# Reading a minibinder interface on a Rhodospirillales immunogenic protein

The starting design is a 72-residue, three-helix minibinder that rests its first and third helices against an immunogenic protein from Rhodospirillales.

Target sequence: MGGRLTIFRPGLTRTPAMDPCACPLAPAAATDLDRRALLRRIGGLGVLAAVGAARPARAQEARYLRIATGSAAGTYFPVGETIARLLSHPPGLPACDPGTPCGVNGLVATAETSEGSVANVGAVAGRAVETALAQADVVAWAYGASGLFAGKEPQANLRVIASLYGESMHVVVKAGSGIAKLRDLIGKRVSLDRPGSGTRGDALMILELAGIKPKQILVQDLGPSRAAEALASGEIDAMFFFSGAPSANIGDIAGAGIALLPIDGDLREKLLAKGRYFMAGTIPEGAYPGVPATETVNVGAQWICALEAEDALIYDITKALFDPVNRAALDAGHPRAADITLATAVQGLAVPLHPGAVRFYREQGITLPAGAT

Starting binder: MRRFFFRSLSKFERLLEYAKKKDPETYREYRRRYDDFRERSRRARTSREFEDLLEELQEPARRLFEFLMRNQ

Here is the predicted structure of the unmutated complex.
């Protein structure tokens, strides 16, 4: 009967910073469930006014939404977790007051770790999860059955909710190792991330364009945190990682002395020619202690769903993401969240927008680029 | 990492309350897993240790989430 969440106190020695969700014990705004209280009159005719005055807010069923992300040490998980918190307004909480942070009524959203962008596009297209974060190049390749997905069935139901922020390719080596350029990786132990990652796909392409075949290196399939540890300990010689800069796993080992290999010149020009999703980028000086500004390639992180997702749901979550009352909470999630803005939400789209997102952006007066619909 | 682990653990406990109403046996199973994570978190000290706990929490959290989705 009136279930109550008593979670806030059991077992936590330190209170999590979950203040926007801190009131799960509050009654829900559950107007759909009030249909079941069709009792416009109470069974004895003497209390009709009490029935009209006492229409209860009943618990409504939760709607559940997942955001597949990546490694916990990468940028996807902190951003996705923050978005999931903004979206969540579980049943039993008071109705949203205008102008206050509130999320989507009745929604329980969560972020999940994953192997990364390649796994995520398959999971969304196969409807194993509702939404995910993914690199724009990977999304475009899956959609059109090109690049890494050549010879596979097109994932033609992939849609974008929003472009979020830029990710940078990191090629990390130990300082003083004698590795200064990509061709120095020949014969070295090199982590390319896990097979389901966008990093691995892009690393293989970059190596190919640099004239380096996989057989010419000792490939390691380490996830980002394990790769950073292995680099710091000398177990491997280099690691690739496509992530927002700064990345926590790389920052954690920077004190041991690291260097970043550039992706520039003719190599970068060839990579940019592979598709409009690739952009010239710079990892700024000071992103990692002692590391100078480093030229690289960037790709956008996009929030994606399937075309089959309900238009009203996608409209509501797009609206919640960009609601000004959520700005402070979004910014607190990760430094790259500052790049998540309406001004950039429809830039660099890998595939068409979902119709629910289209409706939201049009209501905001945003001109959609060609091919967005 | 410590912040994100405890947010995920709190969310898992919240899902347990929904499961309790639907299936007491499922609640007891996942409550034991919650209690184990909570106890281990008291001994964790480093960002890497909390990252490992967060990764281990993913499978049971996903299964509990899927149970609730199917049994609305």
């Amino acid at each position: 009967m009136g279930g109550r969440l008593t979670i806030f106190r059991p077992g936590l020695t330190r209170t999590p910073a979950m203040d926007p969700c801190a009131c799960p014990l509050a009654p829900a705004a559950a107007t759909d469930l009030d249909r079941r209280a069709l009792l416009r009159r109470i069974g004895g005719l003497g209390v009709l006014a009490a029935v009209g005055a006492a229409r209860p807010a009943r618990a409504q069923e939760a709607r559940y939404l997942r955001i597949a992300t990546g490694s916990a040490a990468g940028t996807y998980f902190p951003v996705g977790e923050t978005i999931a918190r903004l979206l969540s307004h579980p049943p039993g909480l008071p109705a949203c007051d205008p102008g206050t942070p509130c999320g989507v009524n009745g929604l329980v959203a969560t972020a999940e770790t994953s192997e990364g962008s390649v796994a995520n596009v398959g999971a969304v297209a196969g409807r194993a999860v509702e939404t995910a974060l993914a690199q724009a190049d990977v999304v475009a390749w899956a959609y059109g059955a090109s690049g890494l997905f050549a010879g596979k069935e097109p994932q033609a139901n992939l849609r974008v909710i929003a472009s979020l922020y830029g990710e940078s390719m990191h090629v990390v080596v130990k300082a003083g190792s004698g590795i200064a350029k990509l061709r120095d990786l020949i014969g070295k132990r090199v982590s390319l991330d896990r097979p389901g990652s966008g990093t691995r796909g892009d690393a293989l392409m970059i190596l190919e364009l640099a004239g380096i075949k996989p057989k010419q290196i000792l490939v390691q399939d380490l996830g980002p945190s394990r790769a950073a540890e292995a680099l710091a300990s000398g177990e491997i010689d280099a690691m690739f990682f496509f992530s927002g800069a700064p990345s926590a796993n790389i920052g954690d080992i920077a004190g041991a002395g690291i260097a970043l290999l550039p992706i520039d010149g003719d190599l970068r020009e060839k990579l940019l020619a592979k598709g409009r999703y690739f952009m010239a980028g710079t990892i700024p000086e000071g992103a990692y202690p002692g590391v100078p500004a480093t030229e690289t390639v960037n790709v956008g992180a996009q929030w994606i769903c399937a075309l089959e997702a309900e238009d009203a749901l996608i409209y509501d979550i797009t609206k919640a993401l960009f609601d000004p009352v959520n700005r402070a909470a979004l910014d607190a999630g990760h430094p790259r969240a500052a790049d998540i803005t309406l001004a950039t939400a429809v830039q660099g789209l890998a595939v068409p927008l979902h119709p629910g997102a289209v409706r939201f952006y049009r209501e905001q007066g945003i001109t959609l680029p060609a091919g967005a619909t | 990492m410590r912040r994100f682990f405890f947010r995920s653990l709190s969310k898992f406990e919240r899902l347990l309350e929904y499961a309790k109403k639907k299936d007491p046996e499922t609640y007891r199973e996942y409550r034991r897993r919650y209690d184990d994570f909570r106890e281990r978190s008291r001994r964790a000290r480093t960002s890497r240790e909390f990252e490992d706990l967060l990764e281990e929490l993913q499978e049971p959290a996903r299964r509990l989430f899927e149970f609730l989705m199917r049994n609305q």

Binder F4 and L54 meet at target F77, while F65, L68 and M69 gather around target Y64. Salt bridges join R7 to target E81, R48 to target E229, R62 to target E112 and E66 to target R66. Residues belong to the binder unless marked as the target's. All structures and outcomes here are a model's predictions, plausible but untested by experiment.

## Helix 3 and the target's strands

Step 1 makes the substitutions E13→M, R14→M, E17→L and F65→V. F65 lies against target Y64, R66 and T110, R14 grazes target M18, and the glutamates have no lasting contacts. The change seems to hurt predicted binding badly. V65 hardly reaches target R66, and the binder sits differently. Valine may be too short for this surface, though the other substitutions could share the blame.

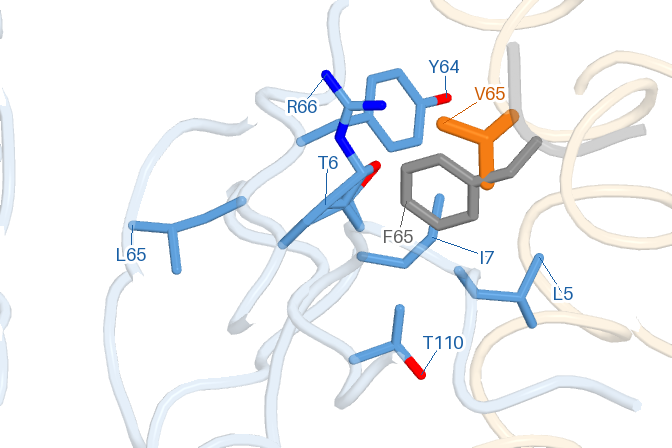
F65→V, with the old side chain in gray, the new one in orange, and target residues including Y64, R66 and T110 in blue. These views use one predicted model apiece and draw its polar contacts as dashes; the text follows the consensus of the predictions, so the two can differ.

Step 2, again from the start, tries S8→Q, E55→D, F65→M and F67→W. S8 brushes target F77, E55 hydrogen-bonds to target A72 and T113, F65 covers the strands, and F67 has no steady partner. I'd call this set a predicted winner, and it becomes the running best. In a new pose, Q8 leans on target F77 and M65 keeps all three of phenylalanine's partners, while D55 loses both hydrogen bonds and W67 stays off the target. Better packing may outweigh the lost bonds, but no single substitution can take the credit.

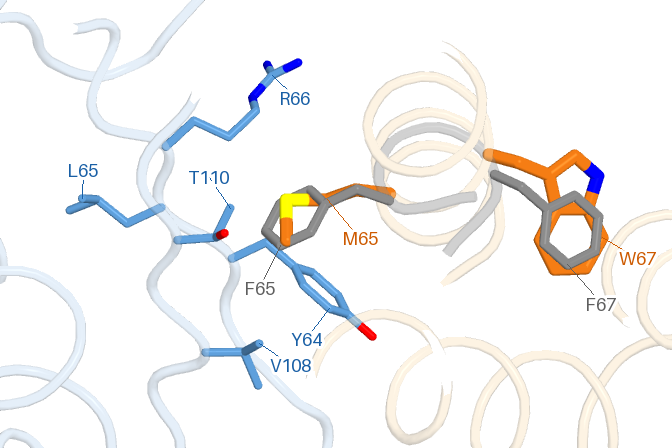
F65→M and F67→W, shown with target Y64, R66, V108 and T110.

## Around target F77 and Y64

Step 3 combines F4→M, E66→D and Q72→W. F4 nestles against target F77, P78 and E81, E66 pairs with target R66, and Q72 hydrogen-bonds to the backbone of target A62. Put simply, the binder is expected to stick much less tightly. M4 loses target E81, D66 loses its salt bridge, W72 merely rests on target A62, and K11 gives up a backbone hydrogen bond. A poorer fit at position 4 may be part of the problem.

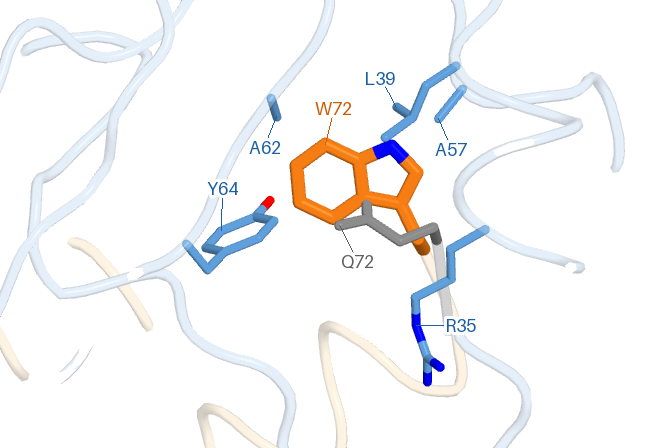
Q72→W near target A62 and Y64, with the old binder laid onto the new pose.

Step 4 brings L15→S, R62→K and L68→M. Both leucines touch target Y64, while R62 skims target R66 and E112. Here, modelled binding gets far worse. The binder takes another pose, with M68 still on target Y64, K62 grazing target E112 and S15 out of contact. My guess is that small, polar serine supports helix 1 and its packing less well than leucine.

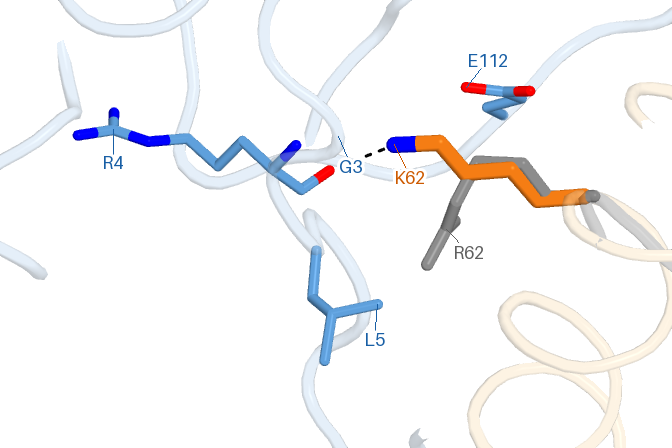
R62→K near target R4 and E112, with the old binder superimposed on the new pose.

Step 5 tests M65→Q, E66→R and M69→I. M65 spans target Y64, R66 and T110, E66 holds its salt bridge, and M69 touches target Y64. It seems that this trio is roughly inconsequential for predicted binding, and it isn't kept. Q65 and I69 both still cover target Y64. The new arginine faces the like charge of target R66, while D55 gains a hydrogen bond to target T113. The salt bridge therefore looks dispensable, or at least replaceable.

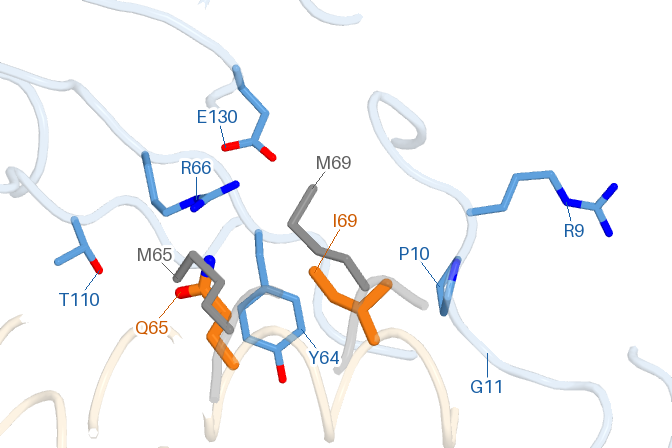
M65→Q and M69→I beside target Y64, R66 and T110.

## Polar contacts at target A109, S225 and E229

Step 6 makes K11→R, E51→Q and Q72→Y. K11 hydrogen-bonds to the backbone of target A109, E51 to target S225, and Q72 to the backbone of target A62. What this does, basically, is sharply reduce computed binding. Q51 keeps its bond and Y72 lies on target E61. R11 leaves the strand to pair with target E81, close to the positive target R85. That redirection may pull the binder out of place, since M65 also loses target T110.

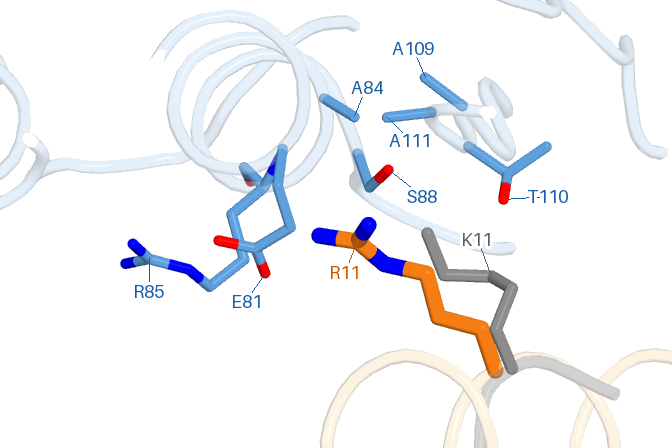
K11→R among target E81, A84, R85 and A109.

Step 7 tries K11→H, R48→E and L54→K. K11 has its backbone bond, R48 pairs with target E229, and L54 presses on target F77. The change seems to hurt predicted binding. H11 touches target T110 without the hydrogen bond, E48 loses contact, and K54 still reaches target F77. E51 also lets go of target S225. Repulsion between E48 and target E229 is a plausible cost, as is putting a charge into a hydrophobic contact.

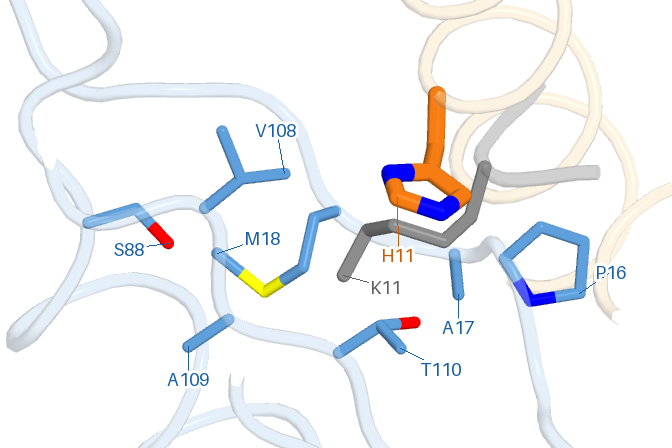
K11→H beside target V108, A109 and T110.

## The surface around target A72 and F77

Step 8 combines F4→L, R14→V and L54→I. F4 contacts target F77, P78 and E81, R14 rests on target P90, and L54 on target F77. I'd call this a winner in the model, and it becomes the running best. L4 keeps all three partners, I54 adds target A72, and V14 only brushes target P90. The shifted pose brings hydrogen bonds from S47 to target D252 and from Q58 to target T113. The reshaped hydrophobic pair may let the helices seat more snugly, though its effect isn't isolated.

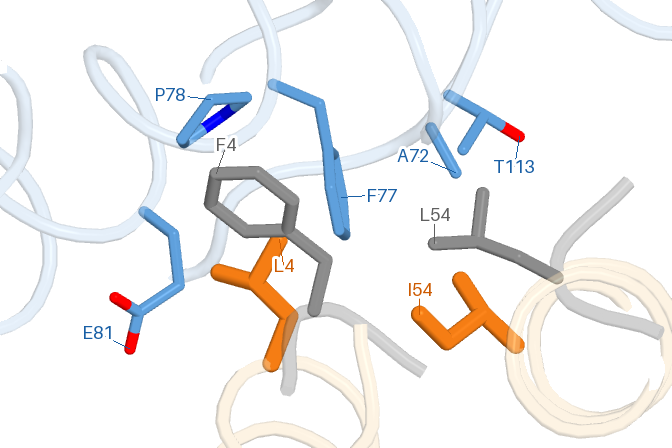
F4→L and L54→I with target A72, F77, P78 and E81.

Step 9 brings E13→N, E17→Q, K20→R and E51→D. Only E51 has a steady contact, its hydrogen bond to target S225. Put simply, this binder is predicted to stick less tightly. D51 keeps the bond, N13 grazes target C23, and the other two stay clear. The pose shifts, but the contacts don't explain the loss.

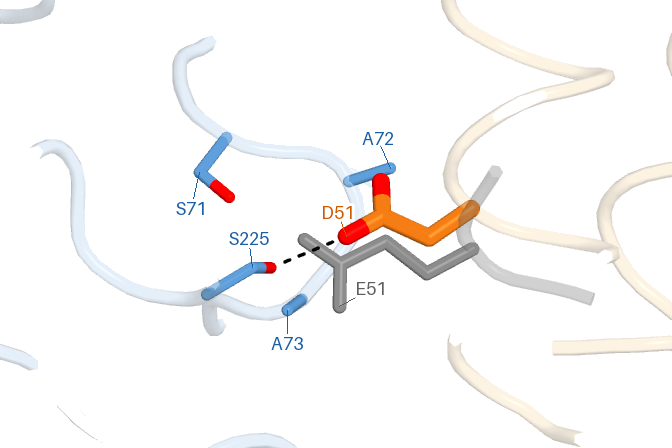
E51→D near target S71, A72 and S225.

Step 10 tests I54→L, R62→K and Q72→S. I54 touches target A72 and F77, R62 forms a salt bridge with target E112, and Q72 lies on target E61. With these three, expected binding stays about where it was, so the running best stands. L54 loses target A72 and S72 makes only glancing contacts. K62 still touches target E112 but trades the salt bridge for a bond to the backbone of target T113, and Y18 gains target P91. Small gains and losses may cancel.

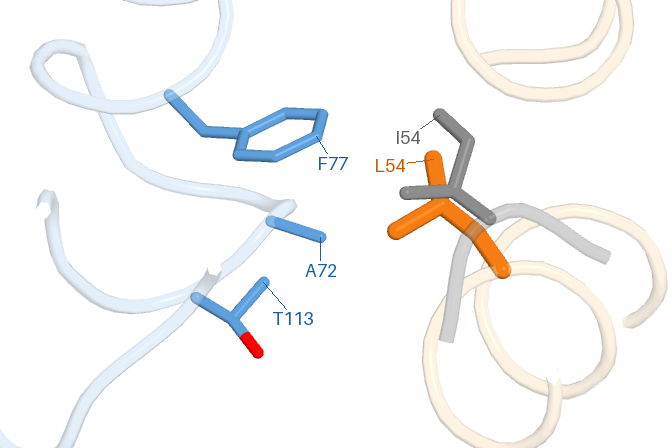
I54→L beside target A72, F77 and T113.

## The rim and the second helix

Step 11 makes K21→M, Y27→E and R62→K. Only R62 engages the target, through its salt bridge. It seems that this set makes little difference to computed binding, and it isn't carried forward. M21 and E27 stay off the target, and K62 rests against target E112 without the bridge. Lysine looks tolerable here, which suggests that the trouble in step 4 lies with its companions.

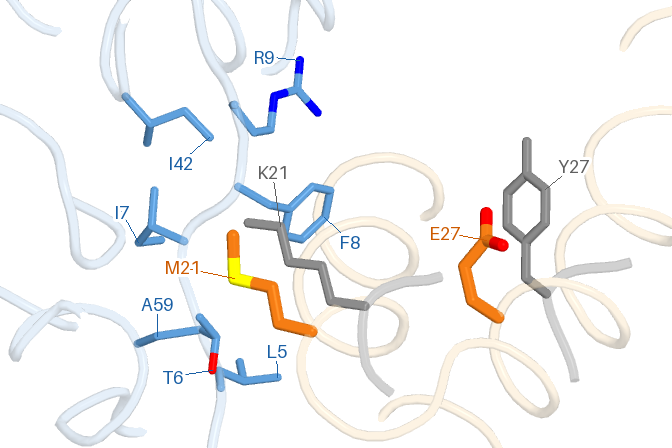
K21→M and Y27→E, shown with target I7, F8, R9 and I42.

Step 12 tries F6→M, R48→H and Q72→R. F6 has no lasting contact, R48 pairs with target E229, and Q72 touches target E61. What this does, basically, is cut predicted binding severely. In a different pose, H48 hydrogen-bonds to target E229 and touches target S225 and R226, while R72 moves to target A62. Histidine is mostly uncharged, so its extra contacts may not make up for the salt bridge.

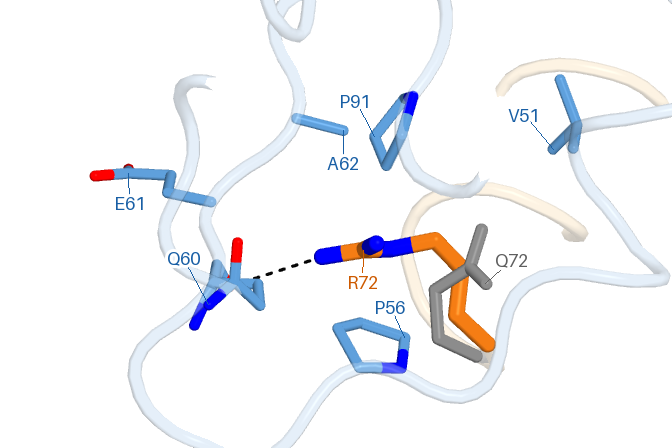
Q72→R near target E61 and A62, with the old binder laid onto the new pose.

Step 13 combines V14→T, Y27→E and R33→F. V14 skims target P90, and the other two have no steady partners. The change seems to do next to nothing for modelled binding and is left behind. None of the new side chains holds on to the target, which probably explains the tolerance. L15 also slips off target Y64, so that contact may not be essential.

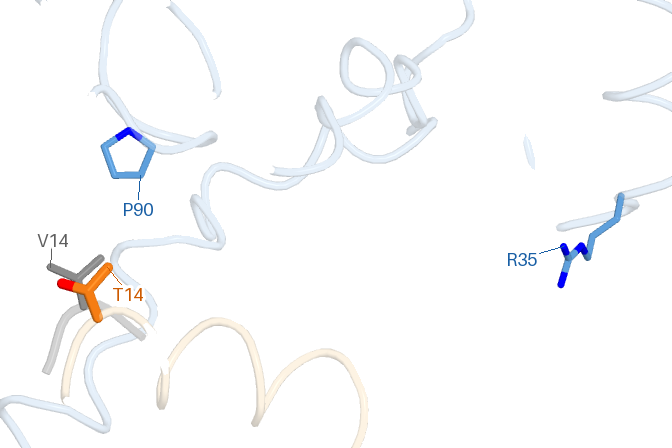
V14→T with target R35 and P90.

## Beside target E81 and Y64

Step 14 brings L4→E, Y27→F and R31→A. L4 sits on target F77, P78 and E81, while the helix 2 residues make no steady contact. I'd call this a heavy loser for predicted binding. E4 keeps target F77 but lies near the negative target E81. R7 loses its salt bridge to that glutamate, which Q8 and K11 engage instead. The likely culprit is an acid placed on a hydrophobic patch beside another acid.

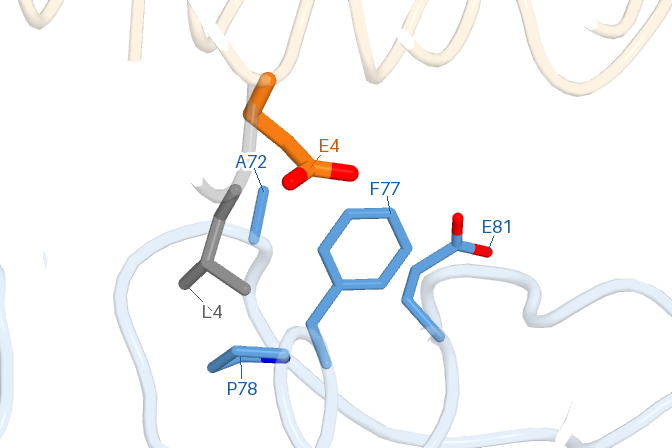
L4→E beside target F77, P78 and E81.

Step 15 tests L15→I, R38→M, M69→W and Q72→R. L15 touches target Y64, R38 grazes target M18, M69 covers target Y64 and R66, and Q72 meets target E61. Put simply, the model has this binder sticking less tightly. I15 moves to target V108, W69 keeps only target Y64, M38 is out of contact, and R72 scarcely reaches target E61. Bulkier or differently branched side chains may fit this cluster less well.

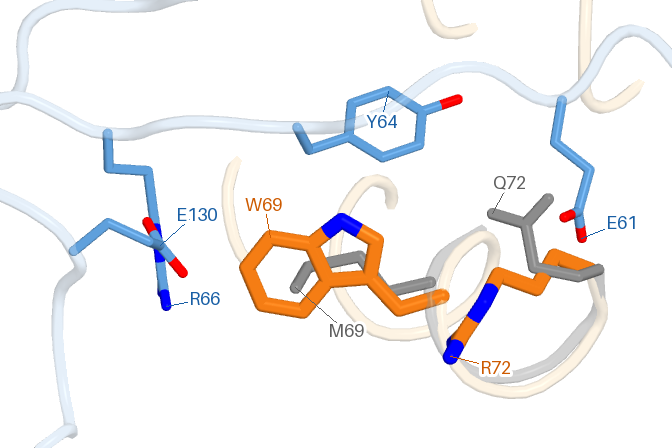
M69→W and Q72→R near target E61, Y64 and R66, with the old binder superimposed on the new pose.

## The whole interface

The overall best comes from step 8 and is predicted to bind far better than the start. It carries F4→L, S8→Q, R14→V, L54→I, E55→D, F65→M and F67→W.

Final binder: MRRLFFRQLSKFEVLLEYAKKKDPETYREYRRRYDDFRERSRRARTSREFEDLIDELQEPARRLMEWLMRNQ

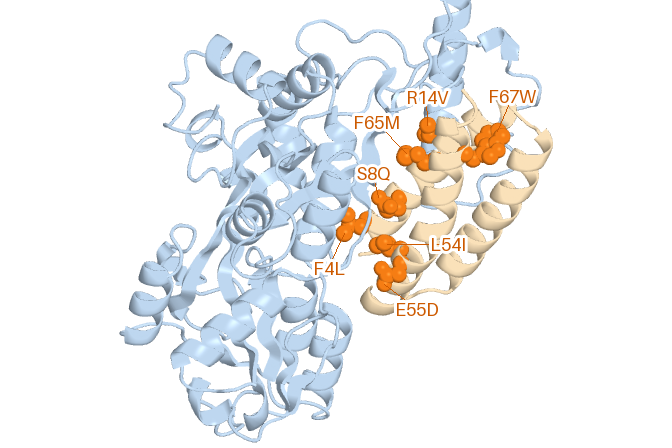
The final complex, with the target in pale blue, the binder in pale orange, and side chains that differ from the start as orange spheres.

Since substitutions always come in groups, the lessons for single positions are inferences. The predictions favor a binder that covers two aromatic patches. Around target F77, that means leucine at 4 and isoleucine or leucine at 54, with glutamine at 8 alongside. Around target Y64, it means a long, flexible side chain such as methionine at 65, backed by L15, L68 and M69. The favored polar links run from R7 to target E81, K11 to the backbone of target A109, R48 to target E229 and E51 to target S225. The salt bridges at 62 and 66 look more negotiable.

The predictions argue against an acid at 4, valine at 65, serine at 15, a charge at 54, bulky residues at 72, and replacing K11 or R48.